# Shaping a helical minibinder for a SUKH-4 family immunity protein

A tryptophan on one of the target's helices marks this site, amid nonpolar side chains and many acidic ones. The target is a SUKH-4 family immunity protein from Micrococcaceae, and the binder is a 79-residue protein with three helices.

Target sequence: MNDDQIAEGLAPLVPIGLEDIPLDGNWLEPPFNNDESGRAVIFNDGDFQFVAVNRSTGAVYCVCEDDESLMASSLAQLVDIATVWGAIDRDSVGPEDDDADFAKVAIDFEQRLKKIDPAAARPNEFWSLYAEELSNSS

Starting binder: SEDEELVEEMEEVLEEVKEEFKEYVRDGKGSKEDLIEYVEEKYDEVREAQKKVTSFESFFKIFKILFIIFMILRPLRRR

The predicted pose of the binder on its target:
Amino acid sequence: MNDDQIAEGLAPLVPIGLEDIPLDGNWLEPPFNNDESGRAVIFNDGDFQFVAVNRSTGAVYCVCEDDESLMASSLAQLVDIATVWGAIDRDSVGPEDDDADFAKVAIDFEQRLKKIDPAAARPNEFWSLYAEELSNSS
Amino acid sequence: SEDEELVEEMEEVLEEVKEEFKEYVRDGKGSKEDLIEYVEEKYDEVREAQKKVTSFESFFKIFKILFIIFMILRPLRRR
């Protein structure tokens, strides 16, 4: 995948949808720099965290030091996951919510995640960790 | 509001955690064990703040902070 293909894949999330991804830093614009593996860096948070796209497969990874997790198997799947999460996050606001709603939100999100991208739903991958932390917040 | 003040405070906590992490990784300052203990204390602080918020919106803002701190802990706890 070249830089134009990557930018096109992310376009459905620009600009508001990218904020739904639970990262705190800068989403980058083409031309994208490459990491040590030749992957396109599309987000960074200083020197310690970045998001990289495998140009051969389209898989998206979140990297912090020597720890990395799969965010999505493709940009299209990342768009779908971020869109699902964004809809849950924005539509779940209300004063009548109780503690059971957070656990239910986590279960629902995890089920949708598995449908969109089974690989990203495996233990210790980015969104699985996010859902696990959410279920533990009750 | 109280929620907004808590969110702002926890955003500051996150920035402090990121700076300590950067100083360790980039500059080799301090010990790994001391950094883990520090970051774990801040994780607990953010989690306590999360329990105090009253809106779903504020809950998820603080939850995002909590998750980022958790993700910083992962490479530290790996050998």

All structures and outcomes here are computed by a model, not measured. Each mutant makes two swaps in the best design so far and is compared with it, so neither swap can be judged alone. Swapped residues always belong to the binder.

## Phe70 to Leu, Arg74 to Met

What follows from these two swaps on helix 3?

Result: The mutant ranks lower. Leu70 keeps target Glu133 but loses Leu129. Met74 still lies against target Leu129 but, being uncharged, cannot keep arginine's salt bridge to Asp67.

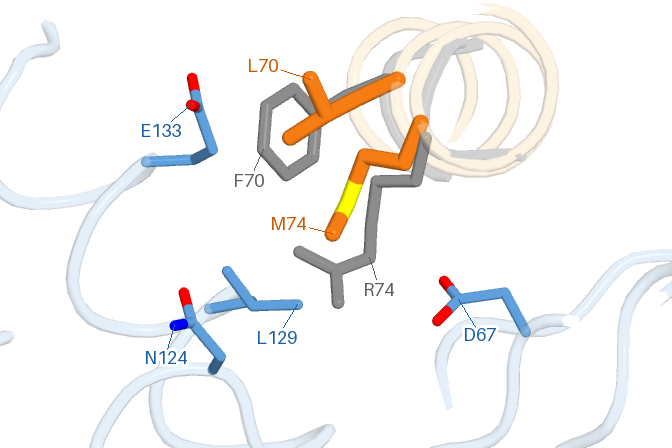
Arg74 to Met and Phe70 to Leu near target Asp67, Leu129 and Glu133, with old side chains gray, new ones orange and target residues blue. Here and below, any dashes link polar atoms that lie close in one sampled model; only those that persist from model to model count as bonds in the text.

## Glu57 to Ala, Phe67 to Ile

How does helix 3 fare with two smaller side chains?

Result: A large predicted loss. Phe67 fills a hollow lined by target Pro22, Phe126, Leu129 and Tyr130, while isoleucine reaches only the last two. Glu57 has no stable partner, so the missing ring is the likelier cause.

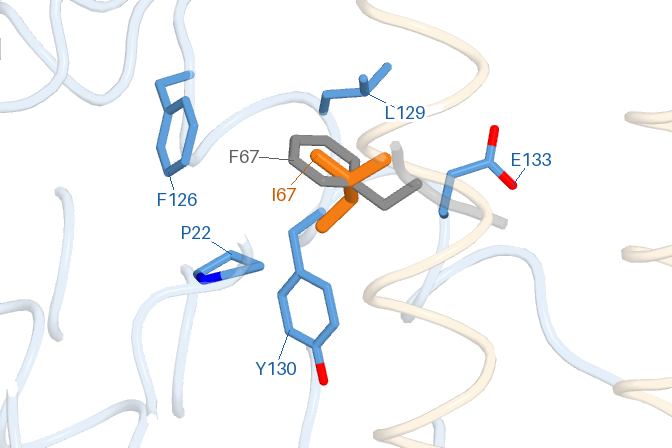
Phe67 to Ile, with target Pro22, Phe126, Leu129 and Tyr130.

## Arg26 to Tyr, Phe59 to Ala

What if helix 1 gains a ring and helix 3 gives one up?

Result: The mutant is expected to be a weaker binder. Tyr26 trades a salt bridge with target Asp47 for a hydrogen bond to its backbone. Ala59 retains target Phe102 but loses Ser137, and probably buries less surface.

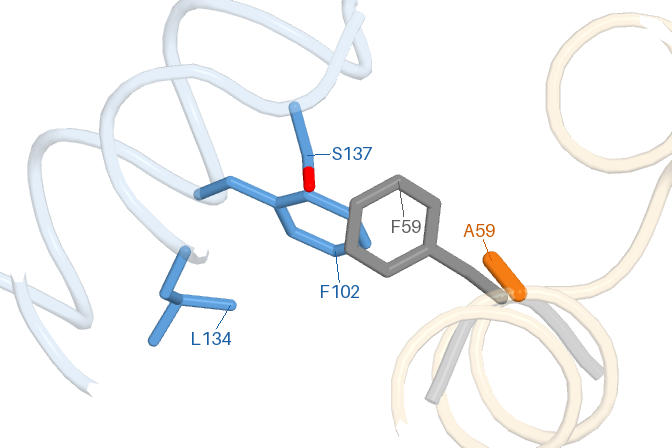
Phe59 to Ala, with target Phe102, Leu134 and Ser137.

## Arg26 to Thr, Phe56 to Glu

How do these polar replacements on helices 1 and 3 compare?

Result: A predicted gain, and both swaps are kept. Glu56 gives up target Phe102, stays against Val93 and adds a hydrogen bond to its backbone. That bond may help, but the contacts explain the gain poorly: Glu56 nears the like-charged target Asp97, and Thr26 loses the Asp47 salt bridge.

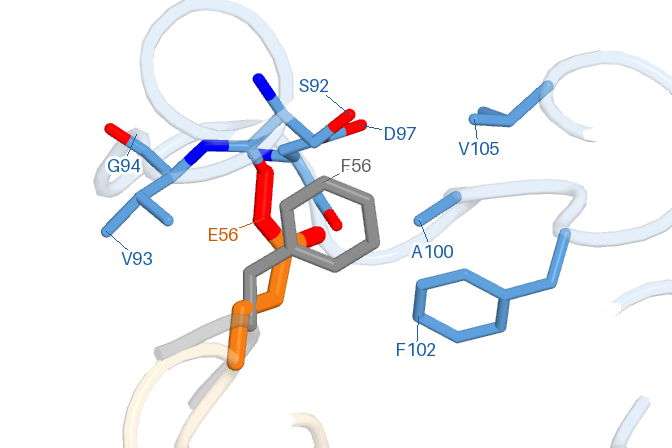
Phe56 to Glu, with target Val93, Asp97 and Phe102.

## Glu56 to His, Lys64 to Tyr

What do two new rings on helix 3 do?

Result: By the model, this mutant is less likely to bind. His56 leaves target Val93 for the backbones of Asp89 and Ser92. Tyr64 hydrogen-bonds to target Trp85, but abandons lysine's contacts with Leu23 and Asp24, including a backbone hydrogen bond. The new bonds apparently do not compensate.

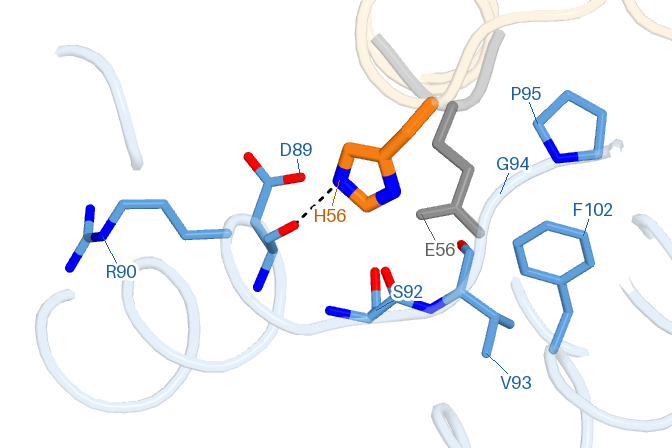
Glu56 to His, with target Asp89, Ser92 and Val93.

## Phe67 to Thr, Phe70 to Tyr

What happens with two hydroxyl-bearing residues on helix 3?

Result: The mutant ranks far lower. Tyr70 adds a hydrogen bond to target Glu132, but small, polar Thr67 loses Pro22, Phe126 and Leu129, probably leaving the hollow underfilled.

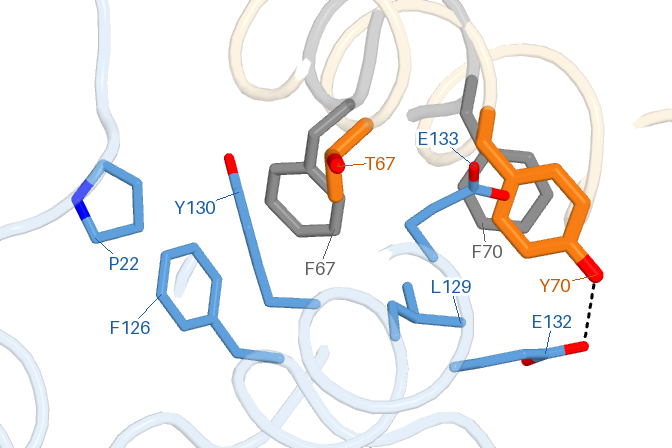
Phe67 to Thr and Phe70 to Tyr, with target Pro22, Phe126, Leu129 and Glu132.

## Lys18 to Ser, Phe67 to Asn

How do small polar residues serve on helices 1 and 3?

Result: A large predicted loss. The model cannot place the binder reliably, so new contacts are unknown. The swaps remove both lysine's salt bridges to target Asp24 and Asp45 and the ring that fills the hollow.

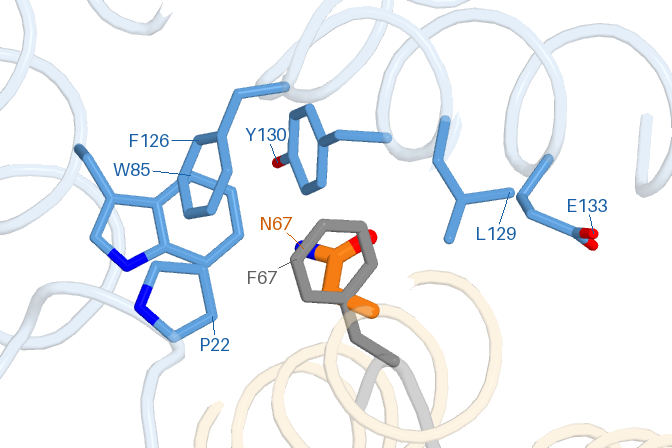
Phe67 to Asn, with target Pro22, Phe126, Leu129 and Tyr130.

## Lys18 to Val, Lys64 to Tyr

What follows when helices 1 and 3 each exchange a lysine?

Result: The mutant is far less likely to bind, by the model, and its placement is uncertain. Both lysines contact target Asp24. Tyr64 allowed a defined complex earlier, which casts suspicion on losing the charge of Lys18.

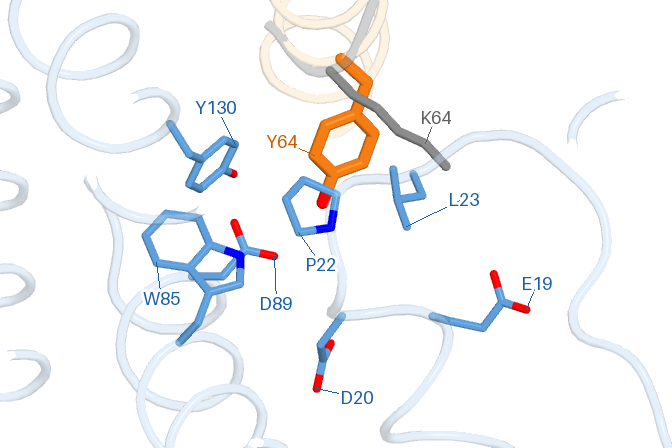
Lys64 to Tyr, with target Pro22, Leu23 and Trp85.

## Lys22 to Asn, Arg74 to His

What do these shorter residues on helices 1 and 3 change?

Result: The mutant is predicted to bind much more weakly. Position 22 only grazes the target either way. His74, mostly uncharged, merely brushes target Asp67 and Leu129, where arginine offers a salt bridge and close packing. Binder Arg47 also loses its salt bridge to target Glu133.

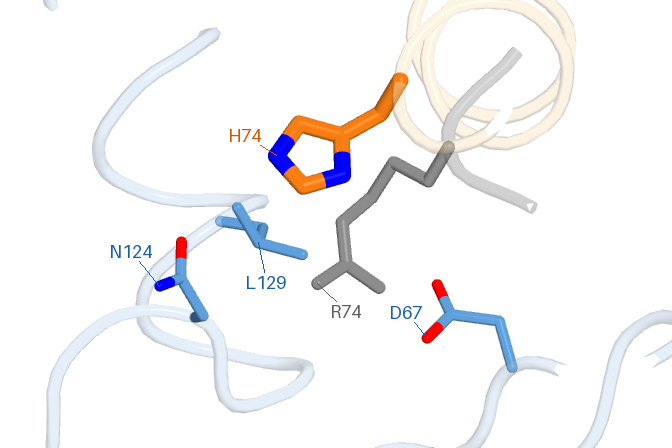
Arg74 to His, with target Asp67, Asn124 and Leu129.

## Arg47 to Ser, Phe67 to Tyr

How do hydroxyl groups on helices 2 and 3 fare?

Result: This mutant ranks lower. Tyr67 keeps the ring's packing partners and hydrogen-bonds to the backbone of target Phe126. Ser47 loses arginine's links to target Glu133 and the Asn136 backbone, which may be the cost.

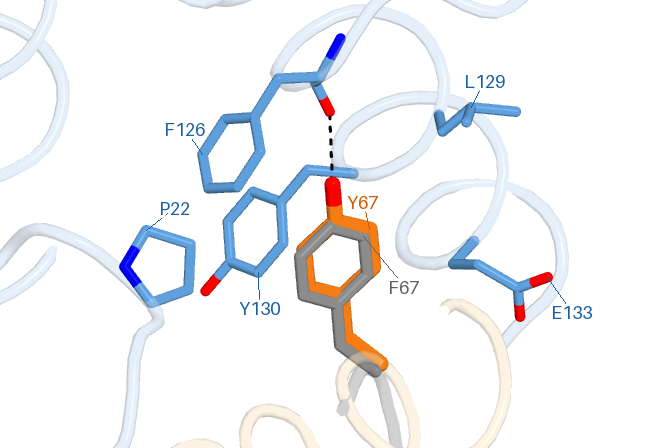
Phe67 to Tyr, with target Pro22, Phe126, Leu129 and Tyr130.

## Arg47 to Ala, Phe60 to Asn

What comes of these replacements on helices 2 and 3?

Result: The mutant is expected to be a much weaker binder. Phe60 nestles against target Trp85, Phe102 and Leu134, a nonpolar patch ill suited to asparagine, which only skims Arg90. Ala47 makes no lasting contact.

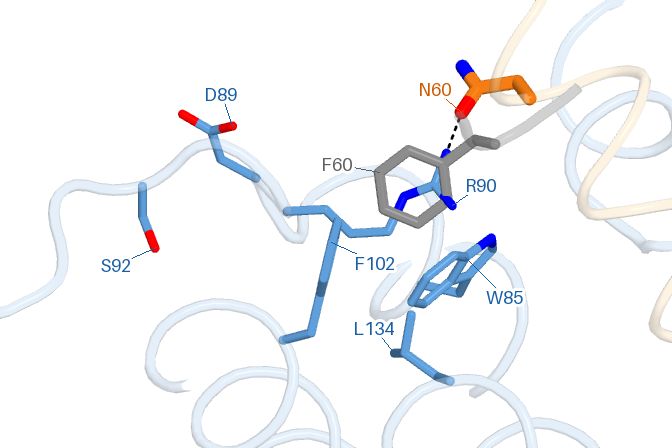
Phe60 to Asn, with target Trp85, Arg90, Phe102 and Leu134.

## Phe60 to Trp, Pro75 to Ile

What does extra bulk on helix 3 do?

Result: The mutant is predicted to bind more tightly, and both swaps carry forward. Trp60 keeps target Trp85 and Leu134 and exchanges Phe102 for Arg90. Ile75 keeps target Asp67 and exchanges Glu65 for Cys64. More buried surface and a helix freed of proline may both contribute, even though binder Arg74 loses its salt bridge to target Asp67.

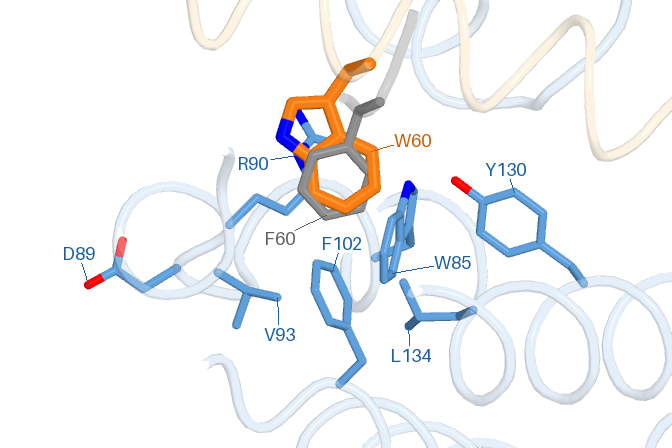
Phe60 to Trp, with target Trp85, Arg90, Phe102 and Leu134.

## Arg47 to Glu, Phe67 to Met

What about a reversed charge on helix 2 and a flexible chain on helix 3?

Result: A large predicted loss. Glu47 cannot pair with target Glu133 and loses the Asn136 backbone bond. Met67 reaches target Trp85 but leaves Phe126 and Leu129, suggesting that hydrophobicity alone cannot replace the ring.

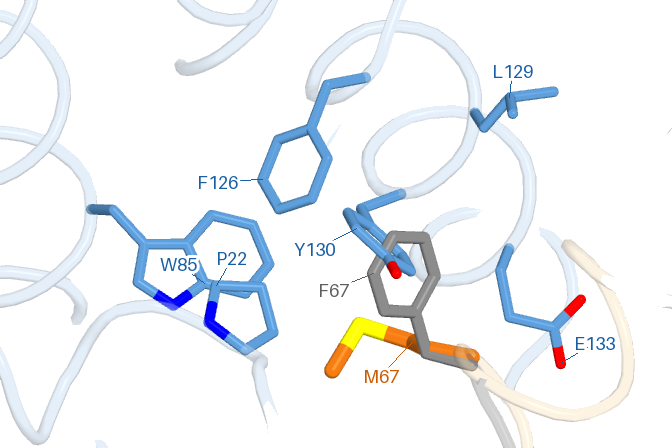
Phe67 to Met, with target Trp85, Phe126, Leu129 and Tyr130.

## Thr54 to Trp, Lys64 to Ile

How do nonpolar residues fare in helix 3 and the loop before it?

Result: By the model, binding is less likely. Trp54, like threonine, hardly meets the target. Ile64 cannot make lysine's hydrogen bond to the backbone of target Leu23 or its salt bridge to Asp24, and binder Lys18 loses that aspartate too.

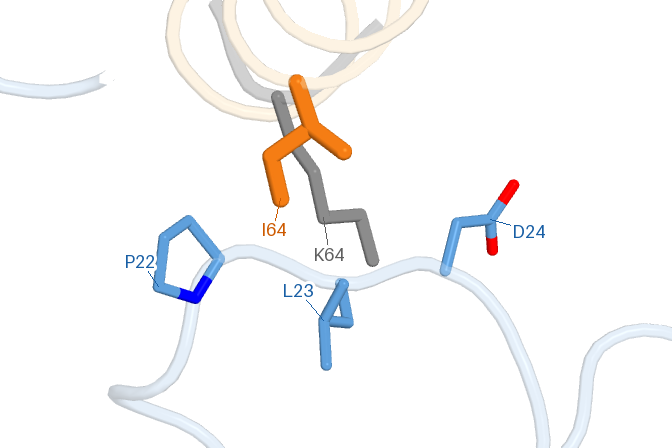
Lys64 to Ile, with target Pro22, Leu23 and Asp24.

## Phe21 to Met, Thr26 to Arg

What follows from these two swaps on helix 1?

Result: The mutant is expected to be a stronger binder and becomes the best design so far. Met21 preserves the ring's contacts with target Phe48, Cys64 and Glu65. The restored Arg26 forms salt bridges with target Asp47 and Glu65 and bonds to the Asp47 backbone. These plausibly help, although an earlier mutant gained while dropping this arginine.

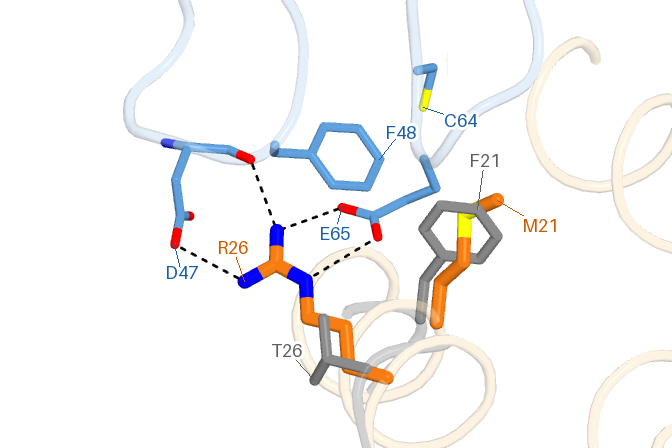
Phe21 to Met and Thr26 to Arg, with target Asp47, Phe48, Cys64 and Glu65.

## Arg47 to Lys, Arg78 to Lys

How does lysine compare with arginine on helices 2 and 3?

Result: The mutant ranks about level, and the swaps are not kept. Lys47 preserves the bond to the backbone of target Asn136, and Lys78 the salt bridge to Asp67. Either long, positive side chain seems adequate.

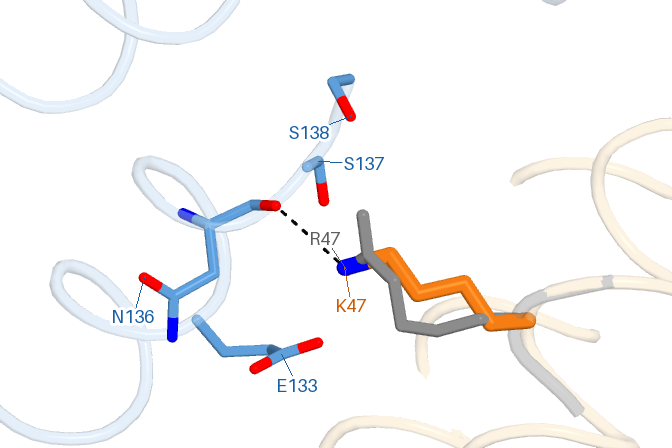
Arg47 to Lys, with target Glu133, Asn136 and Ser137.

## Met21 to Leu, Ile75 to Asn

What do these replacements on helices 1 and 3 do?

Result: The mutant ranks far lower. Both positions lose target Cys64 while keeping their other partners. Branched leucine may lack the reach, and polar asparagine is probably a poor cover for this nonpolar spot.

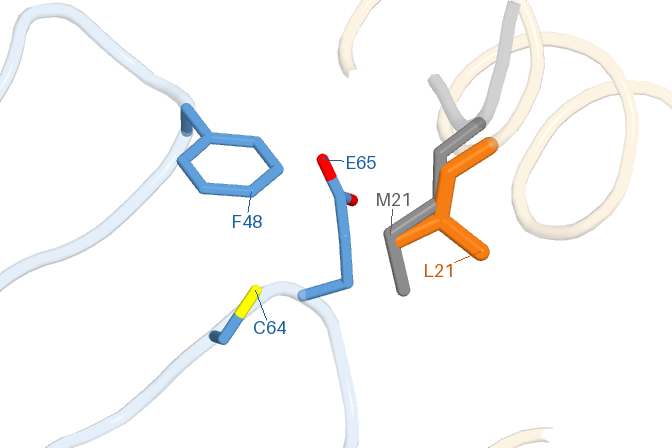
Met21 to Leu, with target Phe48, Cys64 and Glu65.

## Tyr43 to Leu, Phe63 to Tyr

What if helix 2 gives up a tyrosine and helix 3 gains one?

Result: Weaker binding is predicted. Leu43 loses both the packing and the hydrogen bond with target Glu133. Tyr63 bonds to target Ser137 and keeps Leu134, but leaves Tyr130 and Glu133, perhaps shifted by its hydroxyl.

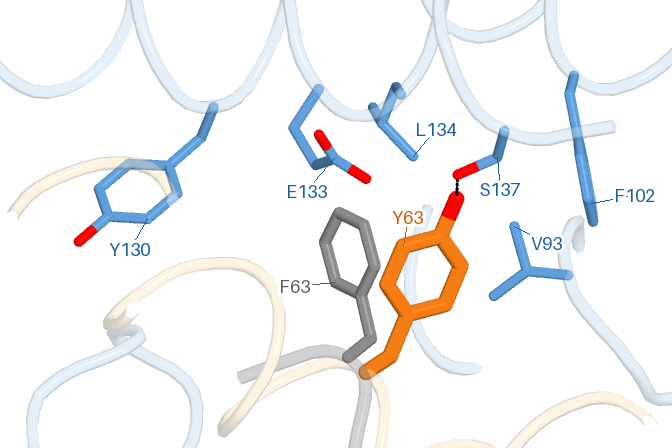
Phe63 to Tyr, with target Tyr130, Glu133, Leu134 and Ser137.

## Tyr43 to Phe, Arg74 to Lys

How do these close substitutes on helices 2 and 3 compare?

Result: Little change is predicted, and the best design so far stands. Phe43 still rests on target Glu133, and Lys74 keeps Leu129 and the salt bridge that arginine now makes to Glu132. The lost hydrogen bonds, to target Glu133 and Asn124, appear dispensable.

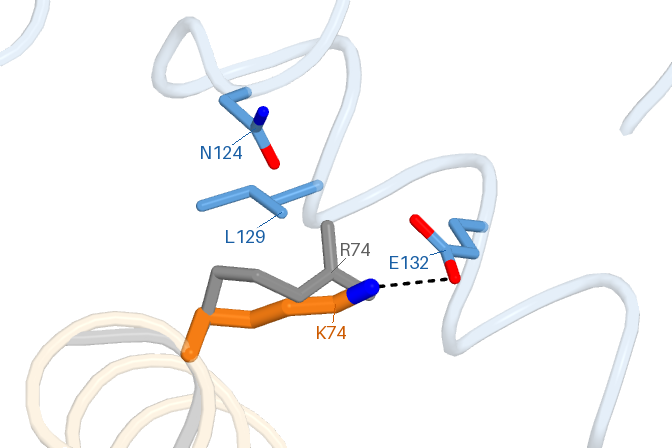
Arg74 to Lys, with target Asn124, Leu129 and Glu132.

## The final design

The overall best differs from the start by Phe21 to Met, Phe56 to Glu, Phe60 to Trp and Pro75 to Ile. It ranks far higher, with a confidently predicted interface.

Final binder: SEDEELVEEMEEVLEEVKEEMKEYVRDGKGSKEDLIEYVEEKYDEVREAQKKVTSEESFWKIFKILFIIFMILRILRRR

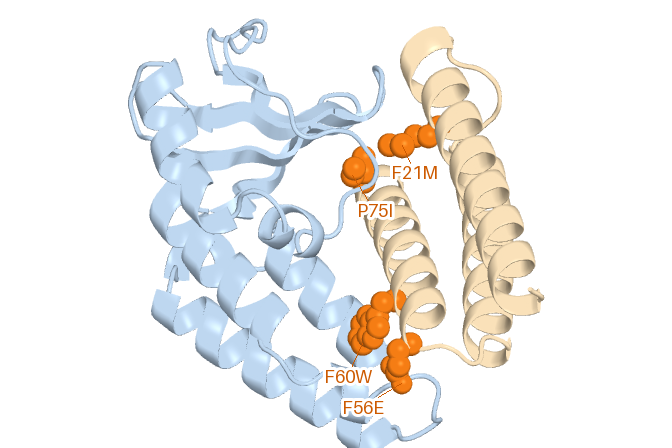
The final complex, with the target pale blue, the binder pale orange and side chains that differ from the start as orange spheres.

## What this target wants

Within the limits of paired swaps, the predictions favor an aromatic core on binder helix 3. Phe67 fills the hollow between target Pro22, Phe126, Leu129 and Tyr130, Trp60 covers Trp85 and Leu134, and Phe63 lies on Tyr130 and Leu134. Binder Met21 and Ile75 supply nonpolar cover for target Cys64, and position 43 seems to need a ring against Glu133.

Around that core, the predictions favor long, positive side chains facing the target's acids and backbone: binder Lys18 and Lys64 near target Asp24, Arg26 near Asp47 and Glu65, and arginine or lysine at binder positions 47, 74 and 78. Binder Glu56 is an exception that the contacts leave poorly explained.

The predictions argue against small or non-aromatic residues at binder positions 60 and 67, against removing the positive charge at 18, 47, 64 or 74, and against trading core packing for an extra hydrogen bond.